Engineer: The target is a YecA family protein from Xanthomonadaceae, possibly a single domain of it: MADPLPDAPTLQAELDQLGLATSPWELQGALIGWIAGGGDADGGWLGKVMADPALPALKDGSAIDRLGRGTQARMEDNDFELALLLPGDDTTLQARSAALFDWCRHFLGAFGLAAGAKPPLSEEGEEALQDLARLATATAEPEGDEDDETALTEIEEFVRVAALLLHGDVAIARRRRQLH

The starting minibinder is: LRMTREEFIRFLRLLFRLVFGPDFEPYLRQFLEFLGLDSDDEDNFRRNREAFRNIIRSGEARRFYRELYRAQQENPDPEHFREFPREFFERFF

Here is the predicted structure of the unmutated complex.
Amino acid sequence: MADPLPDAPTLQAELDQLGLATSPWELQGALIGWIAGGGDADGGWLGKVMADPALPALKDGSAIDRLGRGTQARMEDNDFELALLLPGDDTTLQARSAALFDWCRHFLGAFGLAAGAKPPLSEEGEEALQDLARLATATAEPEGDEDDETALTEIEEFVRVAALLLHGDVAIARRRRQLH
Amino acid sequence: LRMTREEFIRFLRLLFRLVFGPDFEPYLRQFLEFLGLDSDDEDNFRRNREAFRNIIRSGEARRFYRELYRAQQENPDPEHFREFPREFFERFF
């Protein structure tokens, strides 16, 4: 049985203990971007994505370590089980939207760090990056109705699919290099 | 924060590339033809777009993708994709 991913409060507590002013959504966005760009969820990924080389290696079995390893395993499976760590429907639409846009910003930063300036992506991967960049600069609206809630859920699914596609594109490009 | 028709079709391209890989376009074409999404019938487009939203809202999206993926793995010929049981798509659409 696959271990469940750590929840947001548990991750926030560990982030706070490390002195990091980072939300769980920003953390997972950066983590998934790092992995999709070809990074490994080893003991050192947190210091890399936070640009803080003074951060210690992750303790084996910590919530952040389990998030890293569990997320990478889900991205490498062909069962589409990756879940985005975002605020629940018990929060405002504005808070959920803002978290998603923060997630996208940190995804793009870490993806660029891992994959480099011009990774050889598919046409669909290039379009996905452009769409994620638009979301990363979007502003969360202060109010919304049921139709806006549904639209956000659809955008969340788009983001999840885009992340998985970009991960696959980078994996194909690495395989092509190895054959050459 | 609302997808246009063009953005939705782009999402479907992304999804089909994810599920079917680089040779995804014949599968996407057959899917669009099966649902009539390749036509200018706006009512049909709206109906099927809403069905897809319901798949996402109900938590069935992962199952839908996995079943598409499995079908391709069992028979990688796109021509056999059009032989999908009507019952498979009717569970979702």

Analyst: Every structure and binding effect here is computed, not measured.

Engineer: The first mutant changes binder arginine 49 to aspartate and arginine 62 to isoleucine. Arg49 forms a salt bridge with target Glu154; Arg62 forms one with target Glu81 and touches Phe80. What's the predicted effect on binding?

Analyst: Strongly negative, so the starting design remains the template. Asp49 has no stable target contact, and Ile62 keeps only target Phe80. An acid near target Glu154 may be repelled, though either change could contribute.

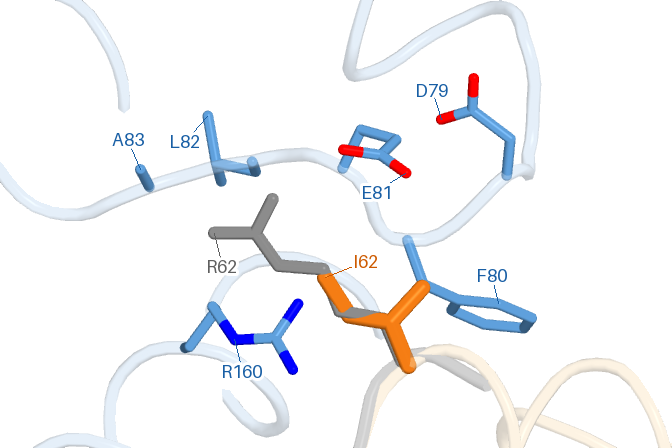
Binder arginine 62 to isoleucine near target Phe80, Glu81 and Arg160, with the old side chain gray, the new one orange and target residues blue. Throughout, dashed lines are the polar contacts of just the one model drawn; the discussion ignores those that don't recur across predictions.

Engineer: Do binder phenylalanine 24 to tyrosine and arginine 49 to leucine reduce the predicted hold? Phe24 rests against target Glu124, and Arg49 pairs with target Glu154.

Analyst: No, it's about the same, and the template stays. Tyr24 adds a hydrogen bond to target Glu124, while Leu49 loses touch with the target. The effects may cancel, or both may be small.

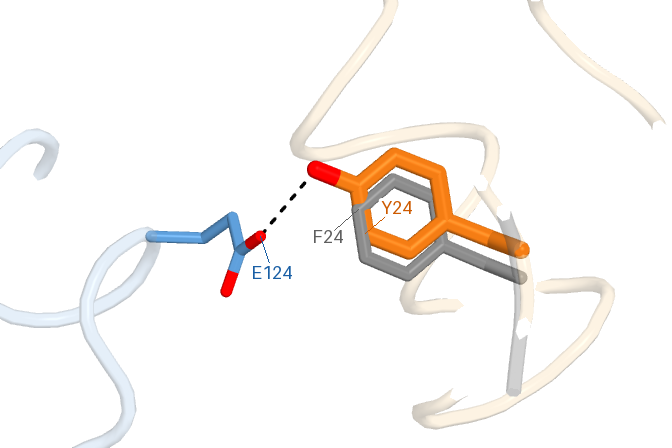
Binder phenylalanine 24 to tyrosine beside target Glu124.

Engineer: What would you anticipate from binder phenylalanine 8 to leucine with arginine 17 to glutamine? Phe8 grazes target Glu154. Arg17 contacts target Ser122 and Leu165 and forms salt bridges with Glu124 and Asp169.

Analyst: A predicted decline. Gln17 hydrogen-bonds to target Ser122 and Asp169 but cannot form salt bridges. Leu8 makes no lasting target contact, and its smaller size might loosen the binder's own packing.

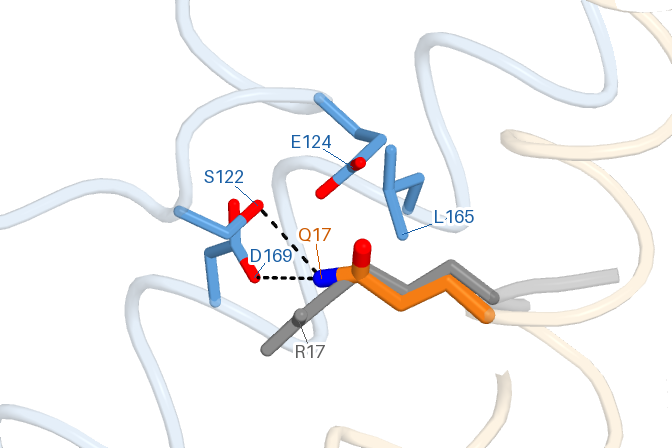
Binder arginine 17 to glutamine among target Ser122, Glu124, Leu165 and Asp169.

Engineer: Take binder phenylalanine 24 to histidine and tyrosine 65 to leucine. Phe24 touches target Glu124; Tyr65 lies against target Phe80 and Val161 and hydrogen-bonds to Glu157. Is this predicted to be the better binder?

Analyst: No, far worse. His24 hydrogen-bonds to target Glu124, but Leu65 reaches only target Phe80. I suspect leucine is too short to span that surface, and it has no hydroxyl to offer.

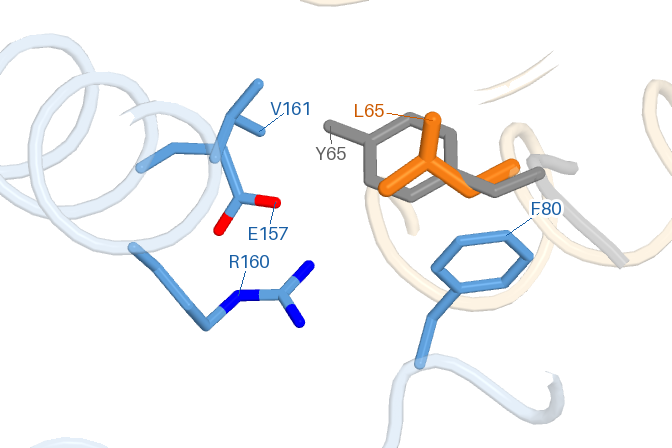
Binder tyrosine 65 to leucine near target Phe80, Glu157 and Val161.

Engineer: Do binder arginine 13 to lysine and leucine 18 to asparagine weaken or strengthen the grip? Arg13 pairs with target Glu124, and Leu18 nestles among target Phe80, Val161, Leu164 and Leu165.

Analyst: They weaken it sharply in the prediction. Lys13 shifts its salt bridge to target Glu127, and Asn18 retains only target Phe80. A polar amide probably suits that hydrophobic patch poorly.

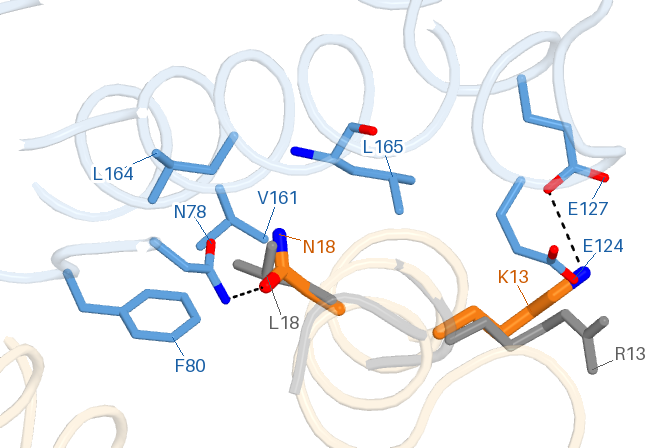
Binder leucine 18 to asparagine and arginine 13 to lysine, with target Phe80, Glu124, Glu127, Val161, Leu164 and Leu165.

Engineer: Binder Leu14 touches target Glu124, Ala128, Phe158, Val161, Ala162 and Leu165, while binder Arg49 pairs with target Glu154. Gain, loss or no change from leucine 14 to isoleucine with arginine 49 to histidine?

Analyst: A predicted gain, and this becomes the template. Ile14 keeps those neighbours except target Val161 and Ala162. His49 sits against target Glu154 and hydrogen-bonds to it, and binder Arg53 now bonds to the backbone of target Asp147. The fit may be better, but neither change can be credited alone.

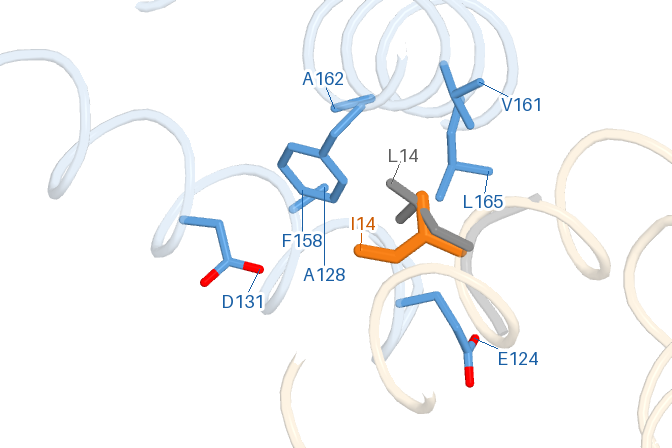
Binder leucine 14 to isoleucine among target Ala128, Phe158, Val161 and Leu165.

Engineer: What's the effect of binder phenylalanine 52 to leucine and arginine 66 to histidine? Phe52 brushes target Glu154. Arg66 touches target Phe80, bonds to the Asp79 backbone and pairs with Glu81.

Analyst: Negative, as predicted binding goes. Leu52 has no persistent target contact. His66 keeps the backbone bond but loses the salt bridge to target Glu81, plausibly because histidine is shorter and mostly uncharged.

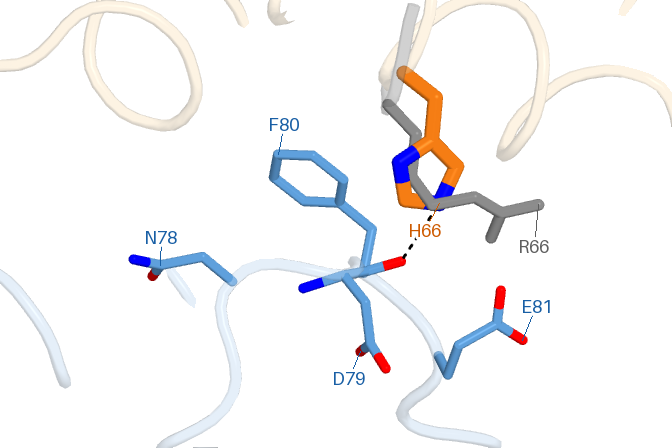
Binder arginine 66 to histidine beside target Asp79, Phe80 and Glu81.

Engineer: Do binder phenylalanine 11 to tyrosine and arginine 53 to alanine reduce the hold? Phe11 meets target Glu157, Phe158 and Val161. Arg53 touches target Thr150 and forms salt bridges with Asp147 and Glu154.

Analyst: Yes, the modelled hold is reduced. Tyr11 keeps only target Phe158, and Ala53 merely touches target Glu154. The added hydroxyl may fit badly, and alanine gives up a charge that complements this acidic stretch.

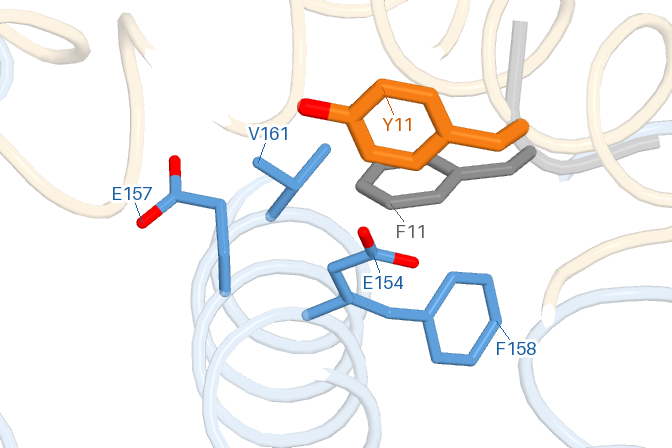
Binder phenylalanine 11 to tyrosine near target Glu157, Phe158 and Val161.

Engineer: What would you expect from binder tyrosine 69 to arginine and proline 85 to alanine? Tyr69 hydrogen-bonds to target Asn78 and touches Phe80; Pro85 has no regular target partner.

Analyst: A predicted improvement, so both enter the template. Arg69 keeps target Phe80 and bonds to both the side chain and backbone of Asn78, which may anchor that loop better. Ala85 stays off the target but could steady the binder's fifth helix.

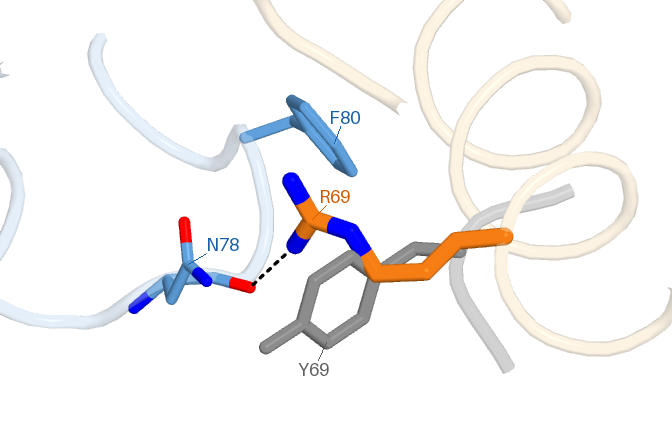
Binder tyrosine 69 to arginine beside target Asn78 and Phe80.

Engineer: Is the mutant with binder phenylalanine 11 to proline and arginine 13 to glutamate predicted to be better? Phe11 covers target Glu157, Phe158 and Val161, and Arg13 pairs with target Glu124.

Analyst: No, far worse, and its placement is too uncertain to read contacts from. Proline likely disrupts the binder's first helix, while glutamate would face an acidic target surface.

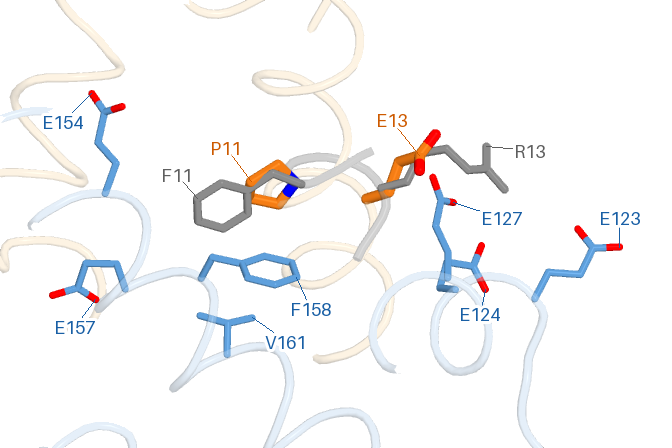
Binder phenylalanine 11 to proline and arginine 13 to glutamate, with target Glu124, Glu127, Phe158 and Val161.

Engineer: Do binder glutamate 25 to arginine and arginine 62 to proline weaken or strengthen the grip? Glu25 sits near the like charge of target Glu124. Arg62 pairs with target Glu81 and bonds to that loop's backbone, but lies close to target Arg160.

Analyst: Neither; the predicted grip is essentially unchanged, so the template stands. Arg25 forms salt bridges with target Glu123 and Glu124, while Pro62 simply rests on target Phe80 and Glu81. Relieving charge repulsion may offset the lost bonds.

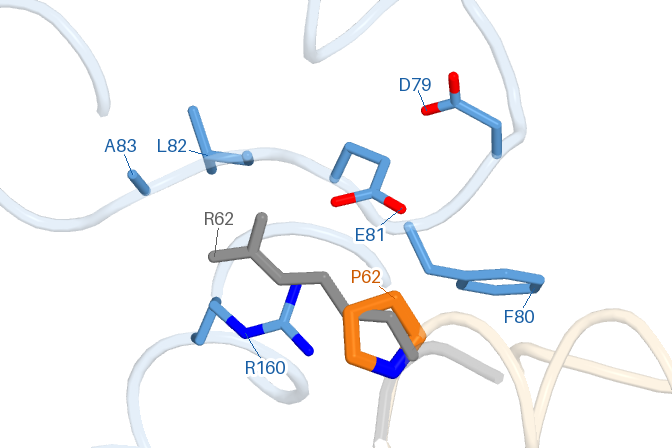
Binder arginine 62 to proline near target Phe80, Glu81, Leu82 and Arg160.

Engineer: Gain, loss or no change from binder arginine 29 to glutamate and glutamate 50 to glutamine? Neither old residue consistently contacts the target.

Analyst: No change is predicted, and neither is kept. The new residues also stay clear of the target, which probably explains it.

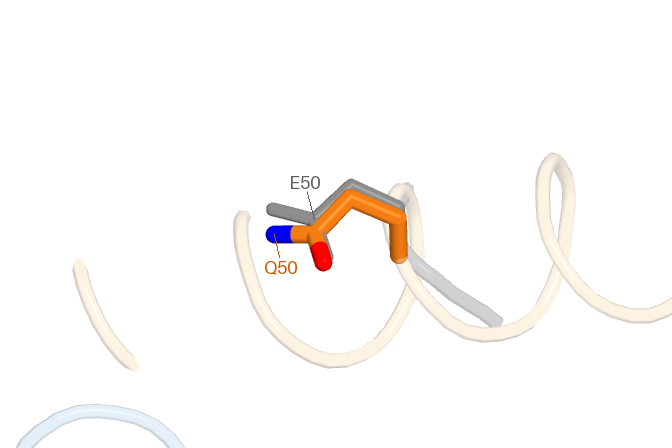
Binder glutamate 50 to glutamine, with no target residue close enough to draw.

Engineer: What's the effect of binder isoleucine 14 to arginine and arginine 17 to asparagine? Ile14 touches target Glu124, Glu127, Ala128, Phe158 and Leu165. Arg17 touches target Ser122 and Leu165 and pairs with Glu124.

Analyst: Neutral in the prediction, so the template stays. Arg14 loses target Phe158 but gains a salt bridge to Asp131, its long stem apparently standing in for a hydrophobic side chain. Asn17 hydrogen-bonds to target Ser122 and Glu124, so arginine there seems replaceable in this pairing.

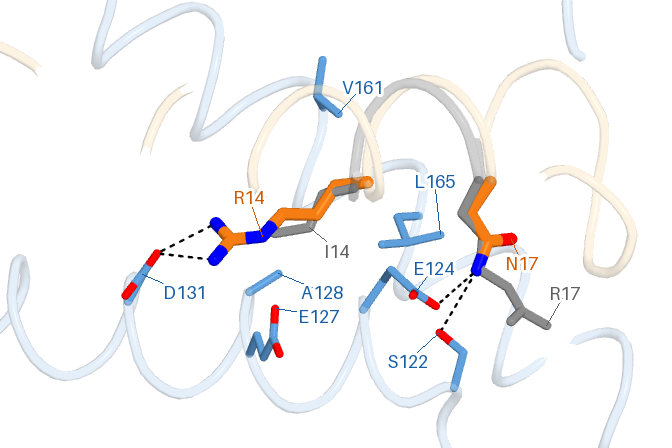
Binder isoleucine 14 to arginine and arginine 17 to asparagine, with target Ser122, Glu124, Asp131 and Leu165.

Engineer: Do binder phenylalanine 8 to valine and leucine 15 to tyrosine reduce the hold? Phe8 only skims target Glu154, and Leu15 touches target Val161.

Analyst: Yes, the predicted hold falls steeply. Val8 is out of contact, and Tyr15 still meets target Val161. Elsewhere, binder Val19 and Arg62 leave target Phe80, and binder Tyr65 loses its bond to target Glu157. Altered packing within the binder may displace them.

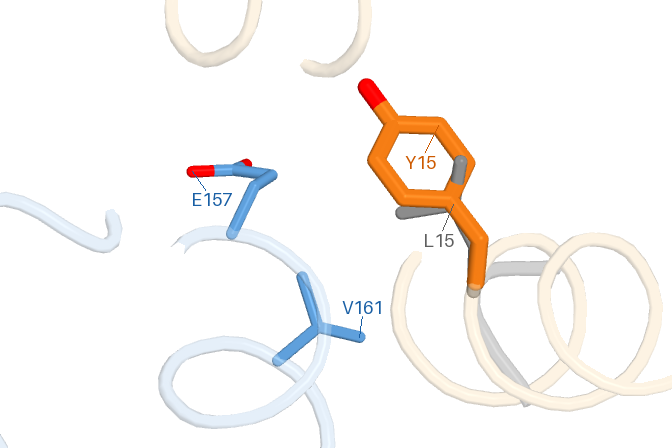
Binder leucine 15 to tyrosine near target Glu157 and Val161.

Engineer: What would you anticipate from binder histidine 49 to tyrosine and tyrosine 65 to isoleucine? His49 bonds to target Glu154; Tyr65 spans target Phe80, Glu157 and Val161.

Analyst: A large predicted decline. Tyr49 preserves the hydrogen bond to target Glu154, but Ile65 touches only target Phe80. That echoes leucine at this position and suggests hydrophobicity alone cannot replace tyrosine's reach.

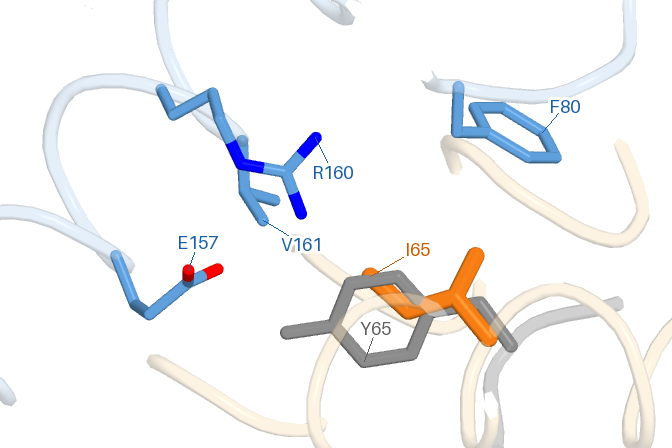
Binder tyrosine 65 to isoleucine near target Phe80, Glu157 and Val161.

Engineer: Do binder leucine 18 to phenylalanine and tyrosine 65 to histidine give a better predicted binder? Both old residues touch target Phe80 and Val161; Leu18 also meets target Leu164, and Tyr65 bonds to target Glu157.

Analyst: No, a far worse one. Phe18 adds target Asn78 and Leu165, and His65 keeps the bond to target Glu157 but loses Val161. Binder Arg62 and Arg66 lose their backbone bonds to the target's Phe80 loop. Perhaps Phe18 crowds that loop, or His65 fills too little space.

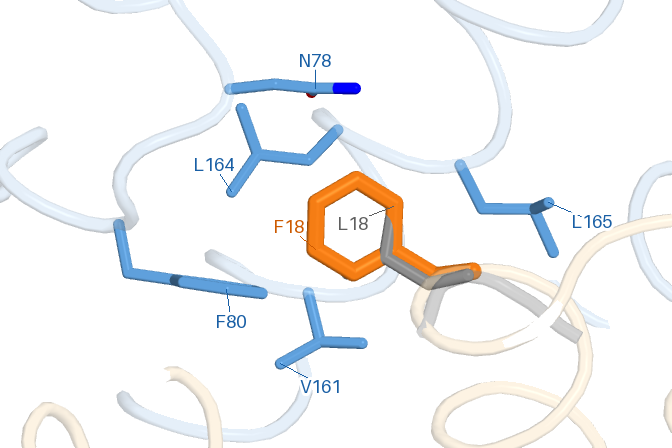
Binder leucine 18 to phenylalanine among target Asn78, Phe80, Val161, Leu164 and Leu165.

Engineer: Do binder methionine 3 to leucine and histidine 49 to methionine weaken or strengthen the grip? Both touch target Glu154, His49 with a hydrogen bond.

Analyst: They are predicted to weaken it. Leu3 adds target Ile155, but Met49 makes no lasting contact, and binder Arg53 lets go of target Asp147 and Thr150. His49 may help position Arg53 in this template.

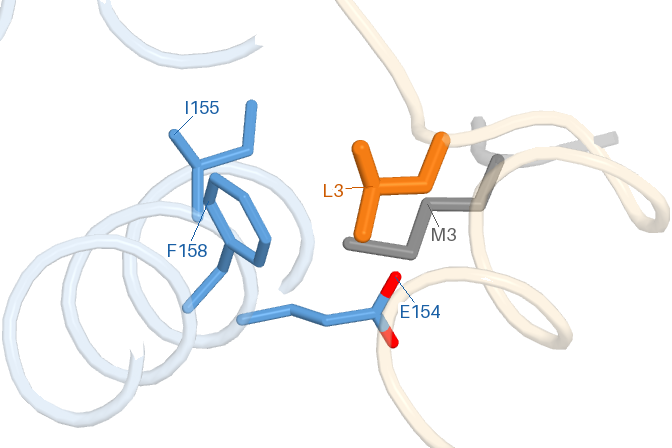
Binder methionine 3 to leucine near target Glu154, Ile155 and Phe158.

Engineer: Gain, loss or no change from binder arginine 13 to lysine and arginine 53 to phenylalanine? Arg13 pairs with target Glu124, and Arg53 with target Asp147 and Glu154.

Analyst: A predicted loss. Lys13 pairs with target Glu123 and Glu127 instead. Phe53 only touches target Glu154, and binder Ile56 loses target Thr153 and Glu154. As with alanine, the missing charge at position 53 is a plausible cause.

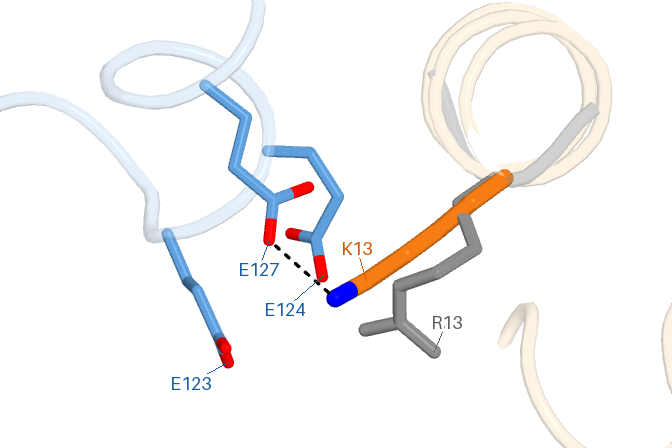
Binder arginine 13 to lysine near target Glu123, Glu124 and Glu127.

Engineer: Which design comes out best overall?

Analyst: The template carrying leucine 14 to isoleucine, arginine 49 to histidine, tyrosine 69 to arginine and proline 85 to alanine. It is predicted to bind better than the start, with a confidently modelled interface: LRMTREEFIRFLRILFRLVFGPDFEPYLRQFLEFLGLDSDDEDNFRRNHEAFRNIIRSGEARRFYRELRRAQQENPDPEHFREFAREFFERFF

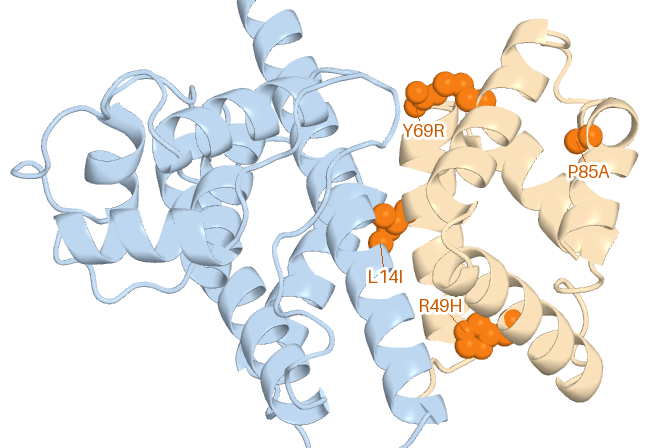
The final complex, with the target pale blue, the binder pale orange and side chains that differ from the start as orange spheres.

Engineer: What does this target want from a binder?

Analyst: The predictions favor a closely fitted hydrophobic centre with a largely positive rim, though paired changes leave each position's role an inference. Binder Phe11, Ile14, Leu15 and Leu18 cover the target patch of Phe80, Phe158, Val161, Leu164 and Leu165. Binder Tyr65 supplies both a ring and a hydrogen bond to target Glu157.

Around them, the predictions favor binder arginines at 13, 53 and 66, facing target Glu124, Asp147, Glu154 and Glu81. Binder His49 and Arg69 offer hydrogen bonds to target Glu154 and Asn78. Binder positions 14, 17, 24, 25 and 62 tolerate some substitutions in combination.

In the binder, they argue against acids at 13 or 49, proline or tyrosine at 11, shrinking Phe8, enlarging Leu15, making Leu18 polar or bulkier, and replacing Tyr65.